# Fitting an antibody to the RNase H domain of SIV

The binder covers a patch where a helix runs through a short loop into a strand, with hydrophobic side chains lying beside lysines and glutamates. This surface belongs to the RNase H type-1 domain of the simian immunodeficiency virus Gag-Pol polyprotein. All structures and outcomes here are computed predictions, untested by experiment.

Target sequence: IQGAETFYVDGSCNRQSREGKAGYVTDRGRDKAKLLEQTTNQQAELEAFYLALADSGPKANIIVDSQYVMGIVAGQPTESESRLVNQIIEEMIKKEAIYVAWVPAHKGIGGNQEVDHLVSQGIR

Starting antibody Fv: VH: EVQLVQSGAEVKKPGASVKVSCKASGYDFNYYKMHWVRQAPGQGLEWIGGIAPSLGTAIYRRKFQGRVTMTADTSTSTVYMELSSLRSEDTAVYYCARARRSSFGYWGQGTLVTVSS VL: DVQVTQSPSSLSASVGDRVTITCRSSQSLLSSNGNNYLSWYLHKPGKAPQLLIYEASNRASGVPDRFSGSGSGTDFTLTISSLQPEDFATYYCMQVQSTPFTFGQGTKVEIK

Heavy- and light-chain residues carry the prefixes H: and L:, and target residues carry none. Numbering is sequential along each chain and follows no antibody scheme.

At the start, CDR-H2 and CDR-L3 meet the helix at I89, E90, I93 and K94. CDR-H3 faces E96 in the loop, and CDR-H1 extends along the strand from A97 to Y99. Each variant is built on and compared with the reference, the best design so far.

## 1. H:A99F

H:A99 in CDR-H3 only grazes K95 and E96. From what the model says, H:A99F likely diminishes binding greatly. No reliable pose emerges, perhaps because a phenyl ring cannot fit where a methyl group sits. The starting design remains the reference.

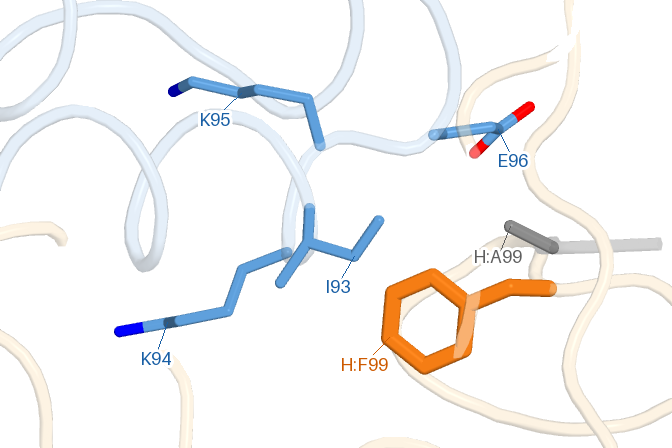
H:A99F near I93, K94, K95 and E96, with the old side chain gray, the new one orange and target residues blue. In every panel, a dashed line is a polar contact in that particular model; a bond that most other predictions lack is treated as absent in the text.

## 2. H:K33V/H:T57Y/H:R100K

H:K33 rests on I93 and pairs its backbone with that of E96. H:T57 touches I89 and hydrogen-bonds to the V73 backbone, while H:R100 brushes E96. H:K33V/H:T57Y/H:R100K is likely an improvement, and becomes the reference.

H:V33 keeps the lysine's contacts, H:Y57 loses the hydrogen bond but lies against G75 and I89, and H:K100 settles onto E96. Elsewhere, H:L55 reaches V73 and H:Y32 loses its hydrogen bond to K59. Fuller packing may explain the gain, though no single mutation can be credited.

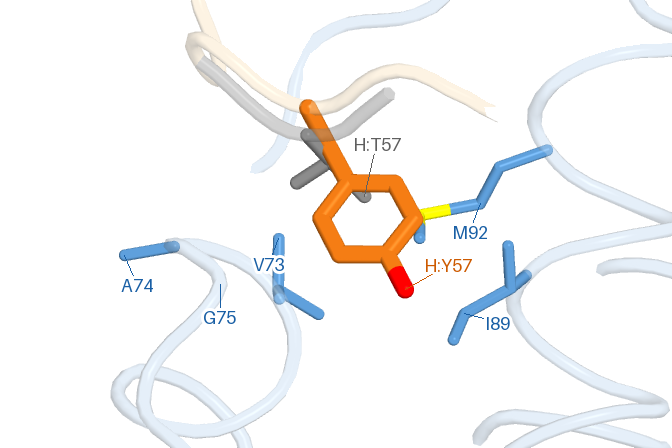
H:T57Y near V73, G75, I89 and M92.

## 3. H:H35F/H:G50I/L:Q97W

H:H35 and H:G50 scarcely reach I93, and L:Q97 hydrogen-bonds to K94 through its backbone. The H:H35F/H:G50I/L:Q97W variant is predicted to bind the target about as well, so the reference stays.

The pose shifts. H:I50 meets I89, and H:V33 and H:A52 meet M92, but H:F35 has no lasting contact and L:W97 only skims K94. The backbone bond from H:V33 to E96 also goes, so gains and losses may cancel.

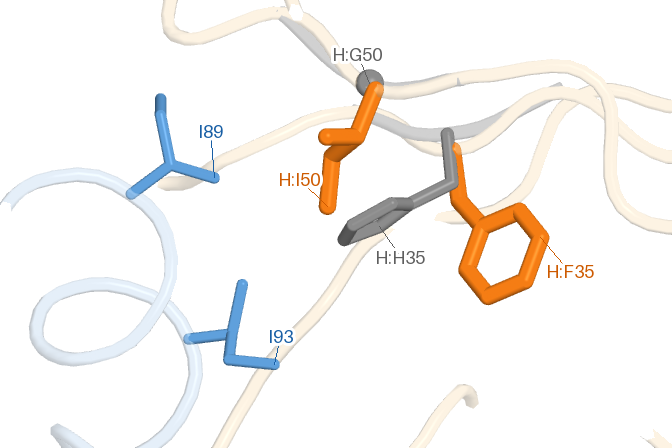
H:G50I and H:H35F near I89 and I93, with the old binder laid onto the new pose.

## 4. H:Y32R/H:R98Y/H:A99Y

These positions surround E96: H:Y32 leans on it and A97, H:R98 forms a salt bridge with it, and H:A99 now sits against it. In the prediction, H:Y32R/H:R98Y/H:A99Y hurts binding badly, and is dropped.

The model cannot place the antibody with confidence. Losing the salt bridge is a plausible cause, as is again putting a ring at H:99, but the effects cannot be separated.

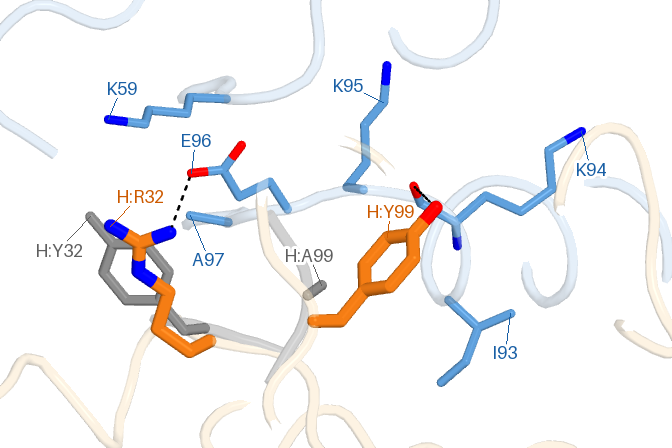
H:Y32R and H:A99Y near K59, K95, E96 and A97.

## 5. H:K100R/H:R101L/L:T99V

H:K100 contacts E96, while H:R101 touches P58 and bonds to E96 through its backbone. L:T99 lies against E90 and makes a backbone hydrogen bond to it. By the model's account, H:K100R/H:R101L/L:T99V likely has little effect on binding, and the reference stands.

H:R100 still touches E96, and L:V99 touches E90 without the hydrogen bond. H:L101 keeps its bond to E96, which suggests that this position works mainly through its backbone.

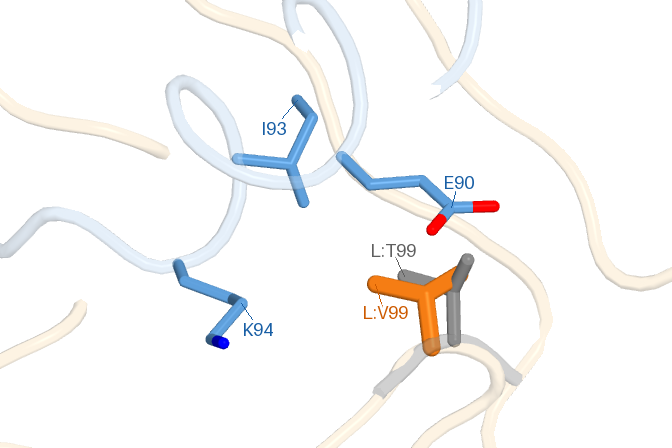
L:T99V near E90, I93 and K94.

## 6. H:V33P/L:Q97Y/L:T99V

H:V33 touches I93 and pairs with the E96 backbone, while L:Q97 and L:T99 bond to K94 and E90 respectively. H:V33P/L:Q97Y/L:T99V is likely a wash, and is not kept.

Proline has no amide hydrogen to donate, and H:P33 loses the E96 bond while staying on I93. L:Y97 retains the backbone bond to K94, and L:V99 retains only its packing on E90. The lost hydrogen bonds appear dispensable in this combination.

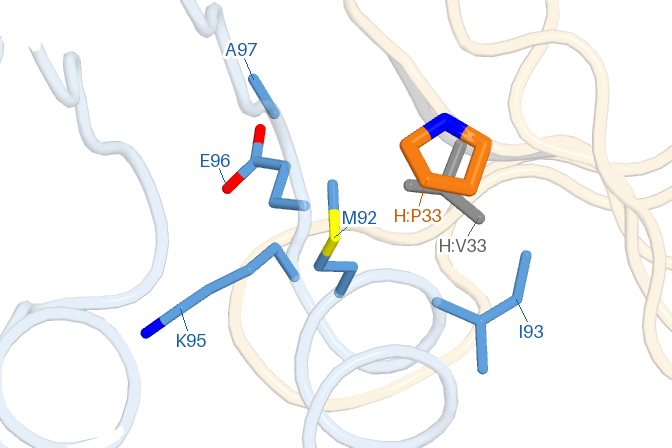
H:V33P near M92, I93 and E96.

## 7. H:Y31L/L:Q97W/L:F101D

H:Y31 nestles against I1 and Y99 and pairs with the I98 backbone. L:Q97 bonds to K94, and L:F101 presses on that same lysine. The H:Y31L/L:Q97W/L:F101D variant is predicted to bind far worse, and is discarded.

There is no trustworthy pose to inspect. Since L:Q97W is tolerated in variant 3, suspicion falls on removing the aromatic rings at H:31, L:101 or both.

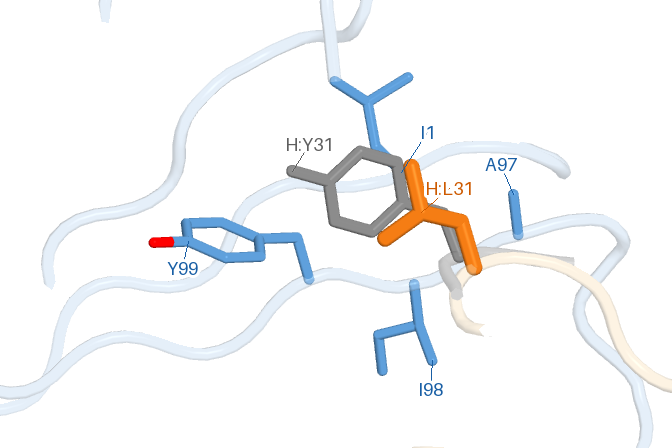
H:Y31L near I1, A97, I98 and Y99.

## 8. H:Y57F

H:Y57 lies against G75 and I89, and H:Y57F removes only its hydroxyl. When binding is modelled, the mutation helps slightly, and it joins the reference.

H:F57 contacts I89, M92 and I93, although H:L55 slips off V73. This lone mutation can take the credit: without a polar tip that needs water or a bonding partner, the ring probably suits the hydrophobic face of the helix better.

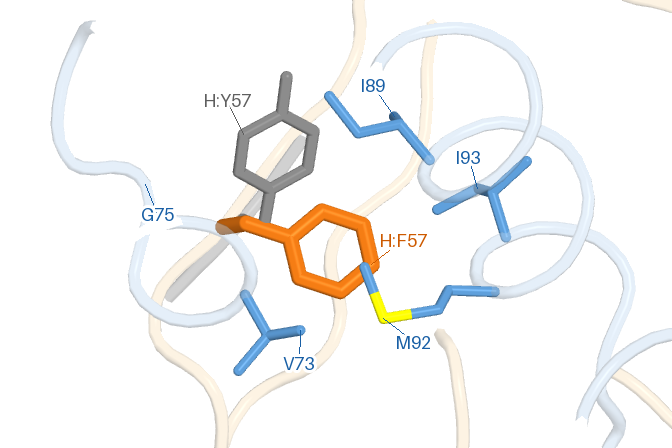
H:Y57F near G75, I89, M92 and I93.

## 9. H:Y31E/L:Q97L/L:T99V

H:Y31 contacts I1, Y99 and the I98 backbone, while L:Q97 and L:T99 hydrogen-bond to K94 and E90. According to the model, H:Y31E/L:Q97L/L:T99V likely diminishes binding sharply, so the reference is unchanged.

H:E31 keeps I1 and the backbone pairing but loses Y99. L:L97 keeps its bond, L:V99 loses its own, and H:Y32 parts from K59. Because L:T99V and other changes at L:97 are tolerated earlier, the missing tyrosine ring is the leading suspect. That fits variant 7, though neither variant isolates it.

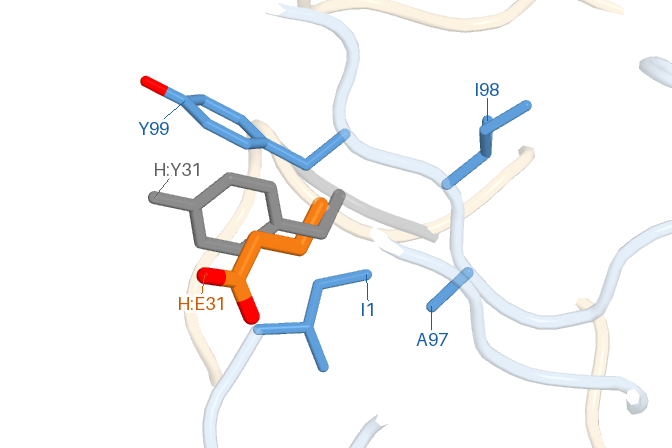
H:Y31E near I1, A97, I98 and Y99.

## 10. H:Y32D/H:V33P/L:T99A

In this reference, H:Y32 hydrogen-bonds to K59 and rests against K59, E96 and A97. H:V33 engages I93 and the E96 backbone, and L:T99 bonds to E90. H:Y32D/H:V33P/L:T99A is likely a major setback, and is left behind.

No dependable pose is found. Aspartate at H:32 removes a ring and puts negative charge near E96, which could be costly, but the accompanying mutations may contribute.

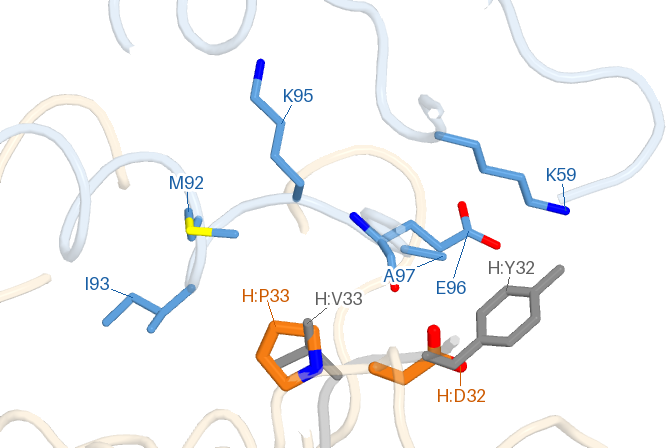
H:V33P and H:Y32D near K59, I93, E96 and A97.

## 11. H:K100R/H:R101G/H:S102R

H:K100 touches E96, H:R101 bonds to it through the backbone, and H:S102 has no consistent target contact. The H:K100R/H:R101G/H:S102R variant is expected to bind about as well, and the reference holds.

H:R100 only grazes E96. Even glycine preserves the bond at H:101, supporting a backbone role there. H:R102 lies along K94, where repulsion between positive charges may offset the added contact.

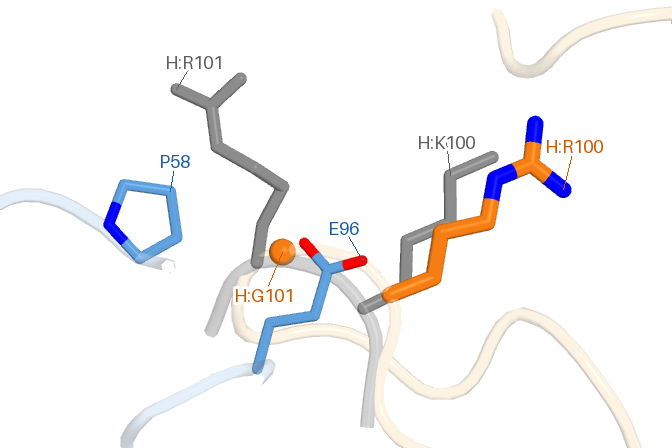
H:R101G and H:K100R near P58 and E96.

## 12. H:V33P/H:L55F/H:S102R

H:V33 contacts I93 and the E96 backbone, H:L55 touches V100, and H:S102 lacks a steady partner. In the computed comparison, H:V33P/H:L55F/H:S102R helps binding slightly, and becomes the reference.

H:F55 spans V73, M92 and V100. H:P33 keeps I93 but gives up the E96 bond, H:R102 again meets K94, and H:H35 gains a hydrogen bond to the I93 backbone. Broader hydrophobic coverage is a plausible reason, since the other two mutations appear in neutral variants, but the gain belongs to the set.

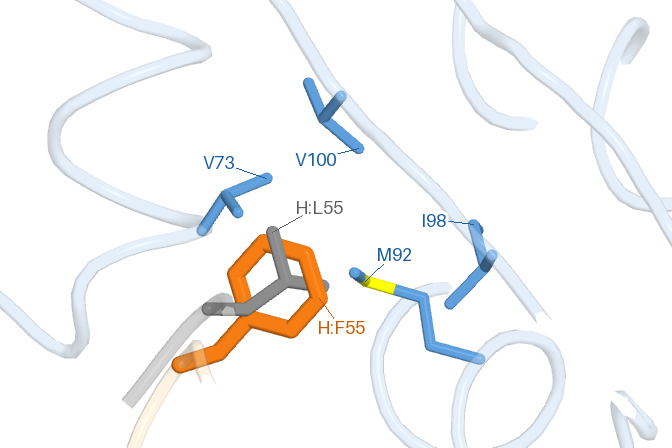
H:L55F near V73, M92, I98 and V100.

## 13. H:P33M/L:N33Y/L:Q97D

H:P33 sits on I93, L:N33 makes no stable target contact, and L:Q97 bonds to K94. From what the model says, H:P33M/L:N33Y/L:Q97D likely leaves binding about the same, and it is not adopted.

H:M33 reaches M92, I93 and I98 and restores the E96 backbone bond. L:Y33 touches and hydrogen-bonds to D55, and L:D97 keeps the bond to K94. However, H:H35 and H:F57 both lose I93, which may cancel these gains.

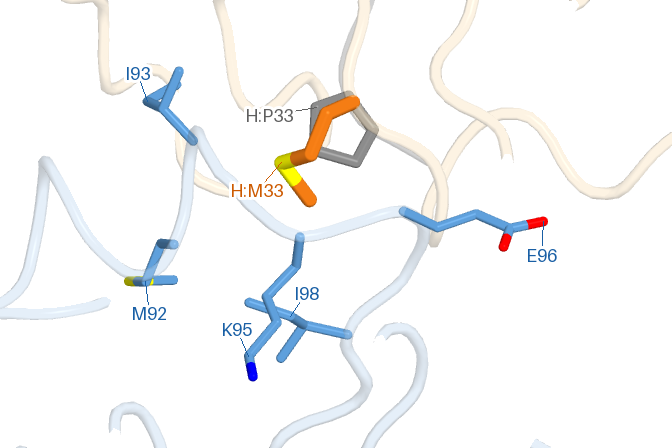
H:P33M near M92, I93, E96 and I98.

## 14. L:S32G

L:S32 in CDR-L1 makes only glancing contact with A54. L:S32G is likely a wash, leaving the reference in place. The glycine has no persistent target contact, suggesting that this peripheral serine contributes little.

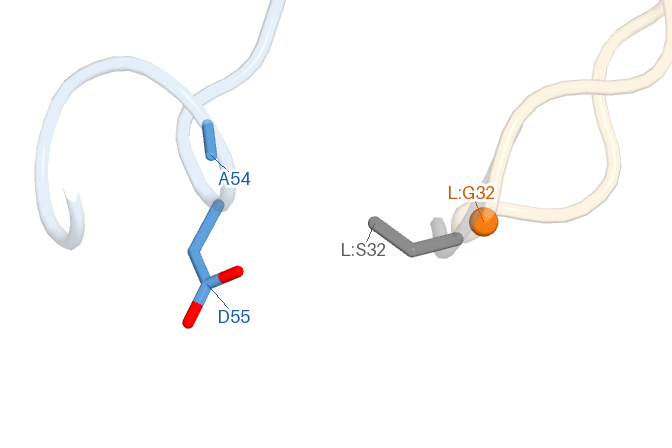
L:S32G near A54 and D55.

## The final design

Variant 12 is the overall best, differing from the start by H:K33P/H:L55F/H:T57F/H:R100K/H:S102R. It is predicted to bind far better than the starting design, with moderate confidence in the modelled interface.

Final sequence: VH: EVQLVQSGAEVKKPGASVKVSCKASGYDFNYYPMHWVRQAPGQGLEWIGGIAPSFGFAIYRRKFQGRVTMTADTSTSTVYMELSSLRSEDTAVYYCARAKRRSFGYWGQGTLVTVSS VL: DVQVTQSPSSLSASVGDRVTITCRSSQSLLSSNGNNYLSWYLHKPGKAPQLLIYEASNRASGVPDRFSGSGSGTDFTLTISSLQPEDFATYYCMQVQSTPFTFGQGTKVEIK

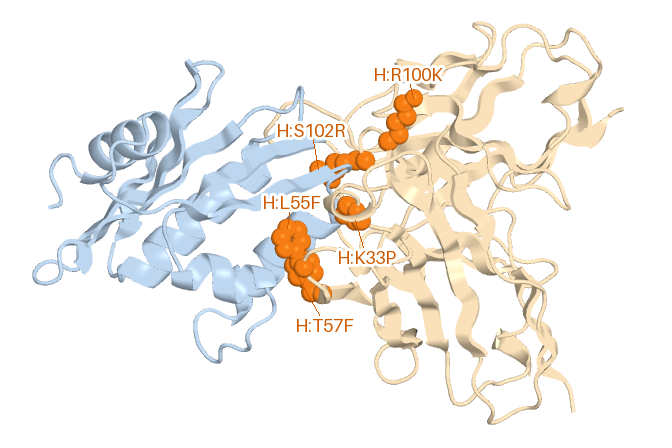
The whole final complex, with the target pale blue, the binder pale orange and side chains that differ from the start as orange spheres.

## What this target wants

The predictions favor hydrophobic coverage of V73, I89, M92, I93 and V100, supplied here by H:F55, H:F57 and H:I59. The cleanest evidence is the slight preference for phenylalanine over tyrosine at H:57.

They also favor keeping H:Y31 against the strand, H:Y32 and the positive H:R98 beside E96, and L:F101 on K94, although that evidence comes from combined mutations. Side chains are freer at H:101 and L:97, which bond through their backbones, and H:33 accepts valine, proline or methionine against I93.

The changes to avoid, by these predictions, are a bulky ring at H:99 and the loss of interface aromatics, including their replacement with acidic residues. Extra contacts at the rim, such as those with D55, do not guarantee better predicted binding.